# Side-chain chemistry of a nanobody against a GIN domain

A binder at this site had to complement a chemically mixed surface of β-strands and loops, where tyrosine rings lay among serines, threonines and charged side chains. Covering such rings is generally favorable, but polar groups buried alongside them need partners to replace the water they lose. The target was a putative auto-transporter adhesin head GIN domain-containing protein from Pseudopedobacter, possibly a single domain of it, and the binder was a 119-residue nanobody.

Target sequence: MRYIIRMIMIALLLSSCTKDVVRGEGPIESVLRTDDIAGTFNTIRINGEADIYISYGTTKRLELQAYRNLLPLFETRIQGEKLILEYKDGHRIRNNNIKIYLTVSFLPNIEVNGNCKVRFTNDFPFQDGLYAEINGSGDIYYPQGDIKNTRFSINGSGDINAVDLNSVESTVNISGSGDVKVSVSEKLKVNISGSGKVFYKGRPLVEQHLSGSGKIISL

Starting nanobody: QVQLVESGGGLVQAGGSLRLSCAASGSIDNVLSTGWYRQAPGKQRELVATIFDHDVTNYADSVKGRFTISRDNAKNTVYLQMNSLKPEDTAVYYCRHFIDLSGSIRAYWGQGTQVTVSS

Backbone model:
């Protein structure tokens, strides 16, 4: 009895840990998911691999573009003031080509868990604060703008390019080998563990804590 | 460096039409978005229309149904068709491209073109 229960438990755990492999194929299609963003959110969390284009506009819009067989597997939902963007559990995606087009009236905070490219495609209004976090190898490319306070964190090898995003104060945390570019007028706080680099424009007071071979470079 | 040249402005009577052009010095294939902005005397510059690289458009409420933004990649040009013009549309109109330059998003302004709508 005890060994049979353990074997069943191990088999169930192994079965629950396996993922079906789905290869993207067929025609490329677009689908509107605007109803999924009717609620309130301030943060976008992207889990896995995706390209996302975030645009300012007065009318909300969420559009996905991918191989037709991938679209039903991709979830878009609001949870705890975060817009969650990810493939459904239980699938490993091959030949992934998902592109996400989001239009909002504010500059969202960004959380990337994986290998996502995030681009902001036009001007956003002034905003007091902004944070972004990359866990993995994703990249975030900010346009020109004015944000009073910024906080950027990288855990891995991703990059954040905010050199055209003018801030008063910025905090940058890097664990790994990723790079961050910022423009800061008054105060820049940098913590690096590893070999990552922070590049900055402006003449801020710089407070730094470096562990490893990381560097801070004035542009 | 990308250069943008607006044209097509001028004097028109209320109810008339104008088509503005924003010609780029090179290919617009790497343009993520183009906005048309306007600035009336004594007022702040305001966005009136945007077109994105996937042909989605967005319009200010004041121009919806009257203005249409479009692009022609073969001519490296973005257009603003302005119909049913009103005196309050009088402004200098500017185009602005957002361009992806190898992970850097750069924005460029044109020089502006005057639109004057008489009553």
């Amino acid at each position: 009895m005890r060994y049979i229960i353990r074997m069943i438990m191990i088999a169930l755990l192994l079965s629950s840990c396996t993922k079906d492999v789905v290869r993207g194929e067929g025609p490329i299609e677009s689908v509107l998911r605007t109803d999924d963003i009717a609620g309130t959110f301030n943060t976008i969390r992207i889990n896995g691999e995706a390209d996302i284009y975030i645009s300012y506009g007065t009318t909300k819009r969420l559009e996905l573009q991918a191989y037709r067989n991938l679209l039903p597997l991709f979830e878009t939902r609001i949870q705890g003031e975060k817009l969650i963007l990810e493939y459904k559990d239980g699938h490993r995606i091959r030949n992934n080509n998902i592109k996400i087009y989001l239009t909002v009236s504010f500059l969202p905070n960004i959380e990337v868990n994986g290998n996502c490219k995030v681009r902001f495609t036009n001007d956003f209004p002034f905003q007091d604060g902004l944070y972004a976090e990359i866990n993995g190898s994703g990249d975030i490319y900010y346009p020109q703008g004015d944000i009073k306070n910024t906080r950027f964190s990288i855990n891995g090898s991703g990059d954040i390019n905010a050199v055209d995003l003018n801030s008063v104060e910025s905090t940058v945390n890097i664990s790994g080998s990723g790079d961050v570019k910022v423009s800061v007028s008054e105060k820049l706080k940098v913590n690096i563990s590893g070999s990552g680099k922070v590049f900055y424009k402006g003449r801020p007071l710089v407070e730094q804590h470096l562990s490893g071979s990381g560097k801070i470079i004035s542009l | 460096q990308v250069q943008l040249v607006e044209s097509g402005g001028g004097l028109v009577q209320a109810g008339g039409s104008l088509r503005l052009s924003c010609a780029a010095s090179g290919s617009i294939d790497n343009v993520l978005s183009t906005g048309w902005y306007r600035q009336a005397p004594g007022k702040q510059r305001e966005l009136v229309a945007t077109i994105f690289d996937h042909d989605v458009t967005n319009y200010a409420d004041s121009v919806k149904g009257r203005f249409t933004i479009s692009r022609d990649n073969a001519k490296n040009t973005v257009y603003l068709q302005m119909n049913s013009l009103k005196p309050e549309d009088t402004a200098v109109y500017y185009c602005r491209h957002f361009i992806d330059l190898s992970g850097s998003i750069r924005a460029y302004w044109g020089q502006g073109t005057q639109v004057t709508v008489s009553s």

All structures and outcomes were computed, and none was confirmed by experiment. Residues were numbered sequentially along each chain, without an antibody scheme. Each variant was built from and compared with the working design, the best sequence up to that point.

## 1. G103R

With G103R introduced, the predicted affinity for the target rose. In CDR3, G103 had only grazed target Y141, whereas R103 formed a salt bridge with target D159 and a backbone hydrogen bond to target N161. These gains apparently outweighed the loss of packing between binder F52 and target T121. The variant became the working design.

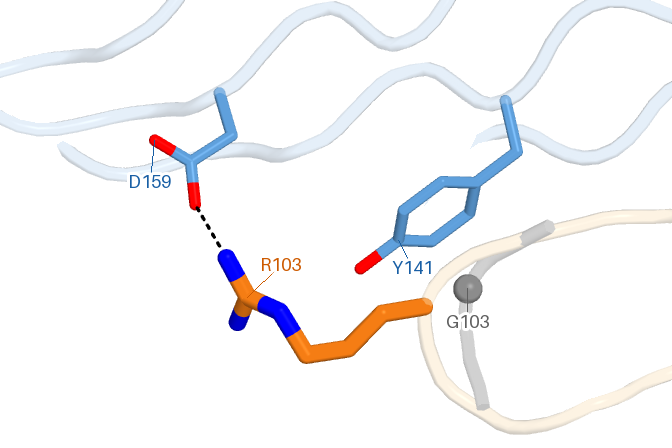
G103R beside target Y141 and D159, with the old residue in gray, the new side chain in orange and target residues in blue. Dashes in these pictures mark polar contacts in a single prediction; the text counts only contacts that most of the models share.

## 2. F52Y+H54P+R103G

When F52Y+H54P+R103G was applied, binding was predicted to go down. In CDR2, Y52 kept target S55 but exchanged packing on target N122 for a hydrogen bond to T103, while P54 still lay against target Y101. Reverting position 103 removed the links to target D159 and N161, a plausible cost that could not be separated from the CDR2 edits. The working design was kept.

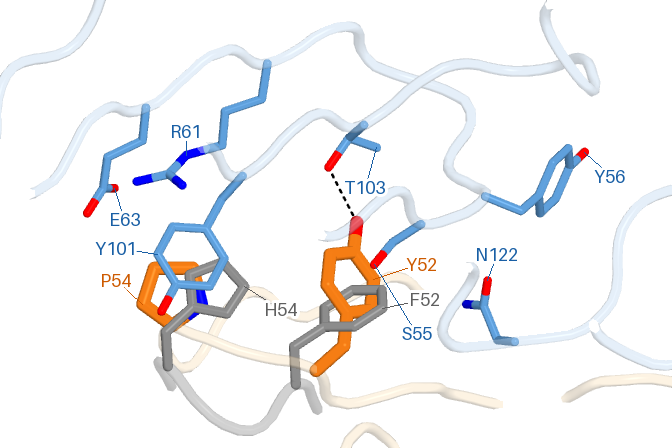
F52Y+H54P with target residues including S55, Y101, T103 and N122.

## 3. D53I+R103F+I105E

For the D53I+R103F+I105E variant, modelled binding deteriorated sharply. Position 53 in CDR2 remained marginal to target Y101. In CDR3, F103 lost the arginine's polar contacts, and E105 lost the isoleucine's packing against target R119 and Y141. Hydrogen bonds from binder Y37 and R96 also disappeared. New packing by binder F52 and S102 evidently did not compensate, and the edits were discarded.

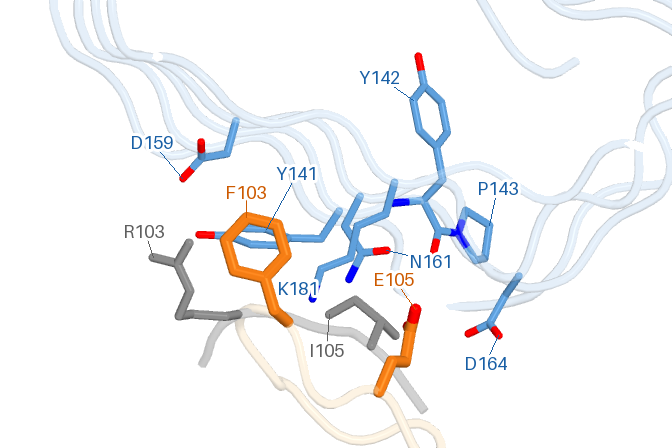
R103F+I105E with target residues including Y141, D159, N161 and D164.

## 4. S33L+F98G+R103G

The predicted outcome of S33L+F98G+R103G was a gain in binding. In CDR1, L33 replaced the serine's hydrogen bond to the target T121 backbone with packing against T121 and N122. In CDR3, G98 gave up the ring's contacts with target T121, N122 and D123, and G103 gave up the salt bridge.

The nanobody also shifted on the target. Framework L47 met target Y56, binder F52 moved from target S55 and N122 to Y101, and binder H54 gained a hydrogen bond to target E63, while framework Y37 lost its bond to target D123. Removing the bulky F98 may have allowed this rearrangement, although no edit was isolated. The variant became the working design.

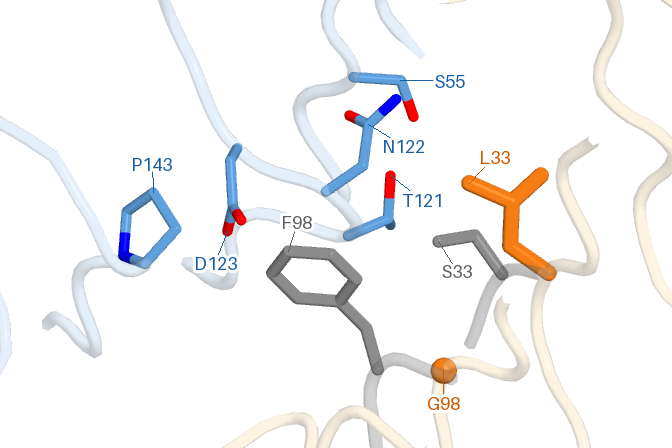
S33L+F98G with target residues including T121, N122 and D123.

## 5. L32I+V56G+D100L

With L32I+V56G+D100L introduced, the computed affinity rose. I32 in CDR1 retained target Y53 but not T121, and G56 in CDR2 largely withdrew from target R61. In CDR3, L100 packed against target R119, previously the aspartate's salt-bridge partner; arginine's long aliphatic stem can accommodate such a neighbor.

Elsewhere, binder F52 regained target S55, and binder D53 packed against and hydrogen-bonded to target Y101, while contacts from binder L33 to target N122 and binder Y59 to target T58 lapsed. Closer seating of CDR2 may have contributed. All three edits entered the working design.

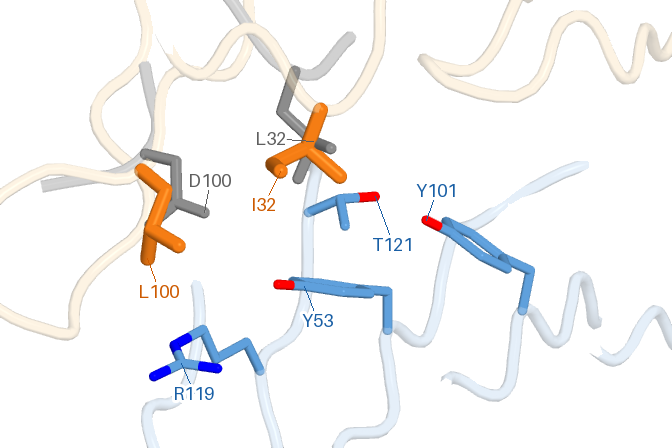
L32I+D100L with target Y53, Y101, R119 and T121.

## 6. H54L

When H54L was applied, binding was predicted to drop steeply. Binder H54 had hydrogen-bonded to target E63 and packed against E63 and Y101; with leucine, the nanobody could not be placed reliably. Leucine's side chain cannot donate a hydrogen bond, which suggested that the carboxylate needed a polar partner. Histidine was retained.

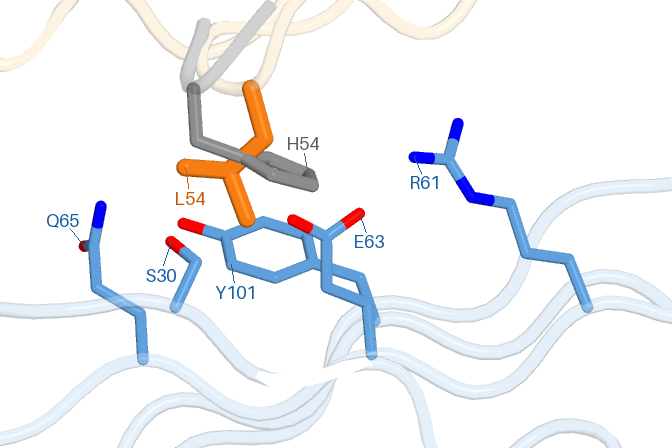
H54L with target S30, R61, E63, Q65 and Y101.

## 7. I99L

For the I99L variant, predicted binding persisted essentially unchanged. Neither isomer made lasting contact with the target from this CDR3 position, and renewed packing of binder L33 on target N122 brought no clear benefit. The edit was not carried forward.

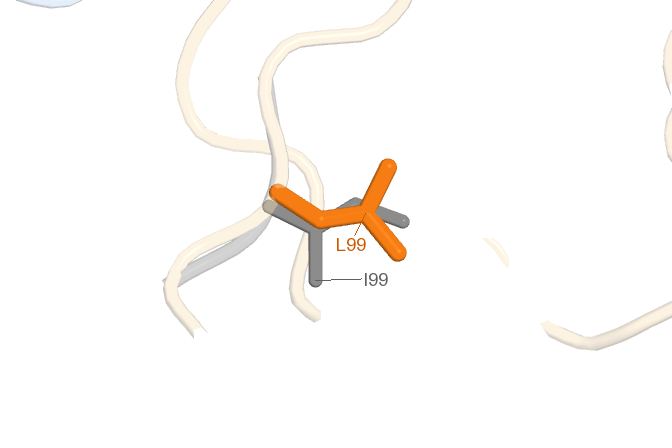
I99L, with no target residue near enough to draw.

## 8. F52Y+H54P+G98F

The modelled outcome of F52Y+H54P+G98F was a large loss of binding, and no dependable complex emerged. Proline removed the histidine that had bonded to target E63, and tyrosine added a hydroxyl to the ring packed against target S55 and Y101. Restoring binder F98 may also have crowded the shifted interface near target T121. Any of these could have contributed, and none was kept.

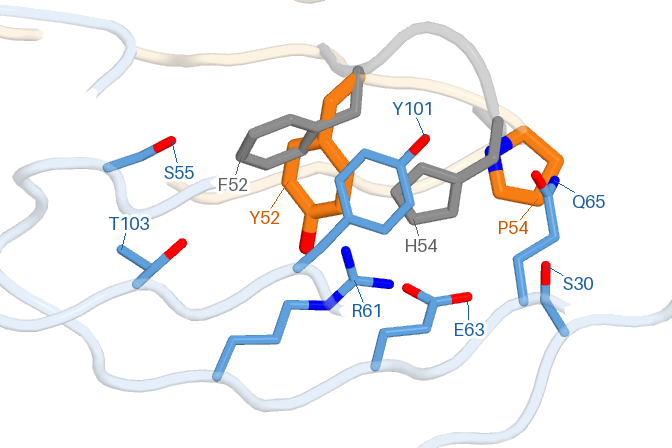
F52Y+H54P laid onto the earlier design's pose, with target residues including S55, E63 and Y101.

## 9. D55G

With D55G introduced, the predicted affinity held steady. This CDR2 position had no stable target partner before or after. Binder L33, Y59 and S104 gained contacts while binder D53 lost its packing on target Y101, changes that may have offset one another. The working design kept D55.

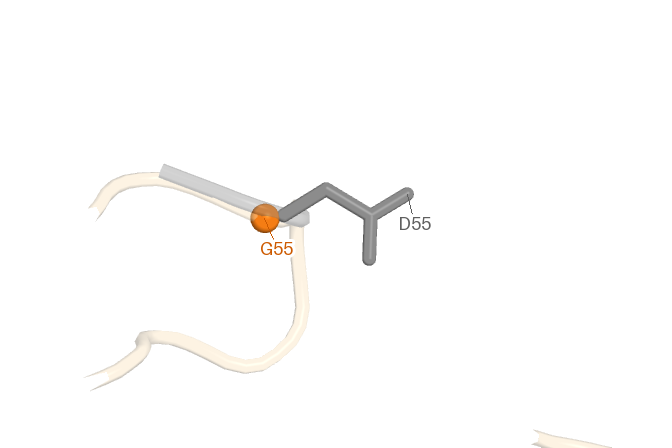
D55G, with no target residue within drawing range.

## 10. D53V+H54L+I99L

When D53V+H54L+I99L was applied, computed binding went down sharply. Binder V53 still touched target Y101, and L54 lay against target E63, Q65 and Y101, but their predecessors' hydrogen bonds were gone. Binder F52 also lost target Y101, while position 99 stayed out of contact. Nonpolar packing apparently could not replace the polar pairing in CDR2, and the variant was dropped.

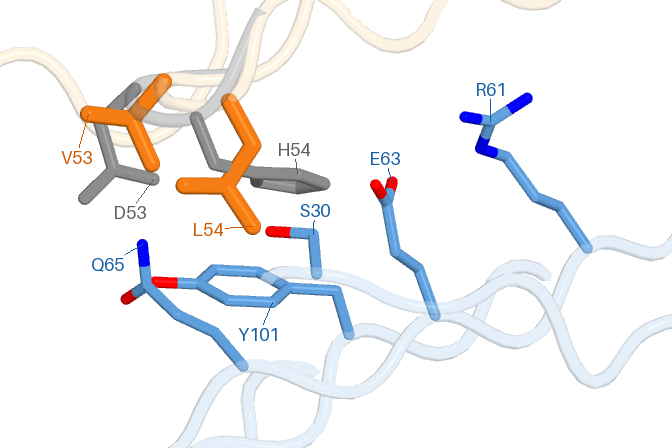
D53V+H54L with target residues including E63, Q65 and Y101.

## 11. F52T

For the F52T variant, predicted binding deteriorated severely. The phenyl ring in CDR2 had covered target S55 and Y101, and without it the nanobody's placement became uncertain. Threonine was probably too small to fill that space. F52 stayed in the working design.

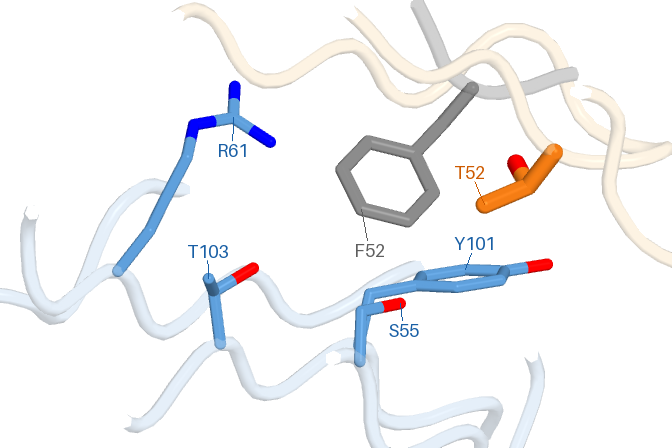
F52T with target S55, R61, Y101 and T103.

## 12. A107S

The computed outcome of A107S was a loss of binding. Neither residue engaged the target consistently from this CDR3 position. Framework L47 lost its packing against target Y56, hinting at an indirect effect, but the contacts did not show how it arose. Alanine was retained.

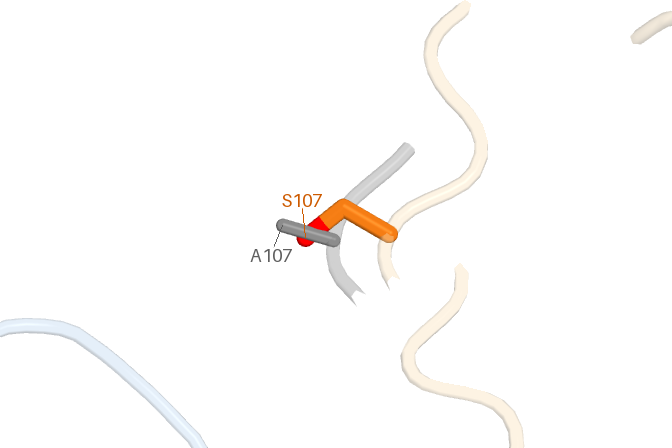
A107S, with no target residue close enough to appear.

## 13. Y59L

With Y59L introduced, the modelled affinity stayed about level. This CDR2 residue bonded to target T59 through its backbone, which probably explained why leucine could stand in. A hydrogen bond from framework K64 to target T59 disappeared without evident cost. The edit was not adopted.

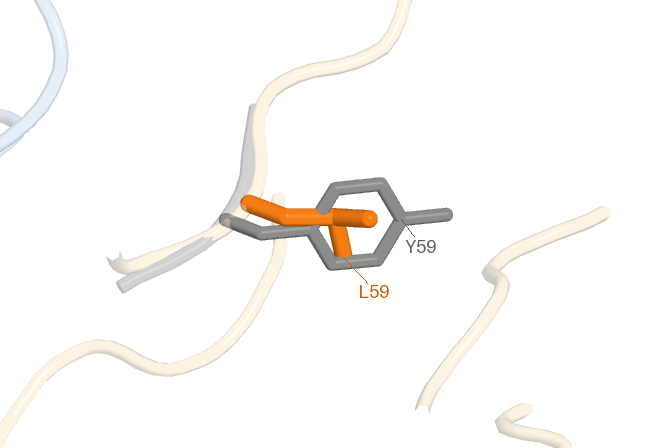
Y59L, with no target residue near enough to be shown.

## 14. D29S+D53V+H54L

When D29S+D53V+H54L was applied, binding was predicted to fall steeply. Position 29 in CDR1 made no persistent contact in either form. Binder V53 and L54 touched target Y101, and L54 also reached target Q65, but the hydrogen bond to Y101 and all contact between position 54 and target E63 vanished. Binder F52 again left target Y101. The CDR2 edits were the likelier cause, and the working design stood.

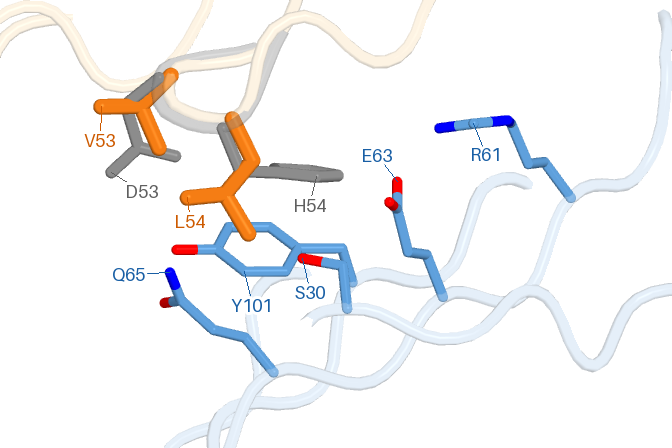
D53V+H54L with target S30, R61, E63, Q65 and Y101.

## 15. D53V+H54L+A107S

For the D53V+H54L+A107S variant, computed binding deteriorated greatly. Binder V53 and L54 supplied packing without the hydrogen bonds to target Y101 and E63, binder F52 lost target Y101, and S107 had no steady partner. H54L and A107S had each been unfavorable alone, so the contribution of D53V remained unresolved. The variant was discarded.

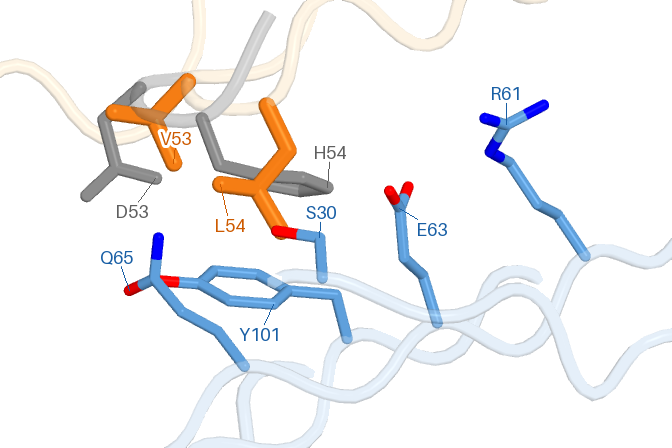
D53V+H54L beside target residues including R61, E63, Q65 and Y101.

## Final design and target preferences

The best design was variant 5, which differed from the start by L32I+S33L+V56G+F98G+D100L. Its predicted binding was far better than that of the starting nanobody, and its interface was modelled with moderate confidence.

Final nanobody: QVQLVESGGGLVQAGGSLRLSCAASGSIDNVILTGWYRQAPGKQRELVATIFDHDGTNYADSVKGRFTISRDNAKNTVYLQMNSLKPEDTAVYYCRHGILLSGSIRAYWGQGTQVTVSS

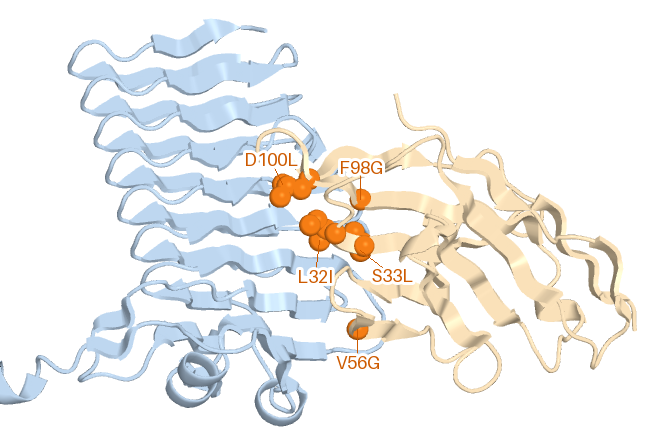
The final complex, with the target in pale blue, the binder in pale orange and side chains that differ from the start as orange spheres.

The predictions most clearly favored two CDR2 features: an aromatic ring at binder position 52 against target S55 and Y101, and a histidine at 54 that could both pack and hydrogen-bond to target E63. Binder D53 added a bond to target Y101, although its value was never tested alone.

Around this core, the favored design placed aliphatic side chains against the target: binder I32 on target Y53, L33 on target T121, L47 on target Y56, and L100 and I105 on target R119. Polar contacts tied binder N58 and the backbone at 59 to target T59, and binder R96 to the target T121 backbone. The edits at 32, 33 and 100, like the glycines at 56 and 98, were supported only in combination, and binder positions 55, 59 and 99 tolerated the replacements tried.

The predictions argued against serine at binder position 107 and, much more strongly, against shrinking F52 to threonine or replacing H54 with a nonpolar side chain that left target E63 without its hydrogen-bond partner.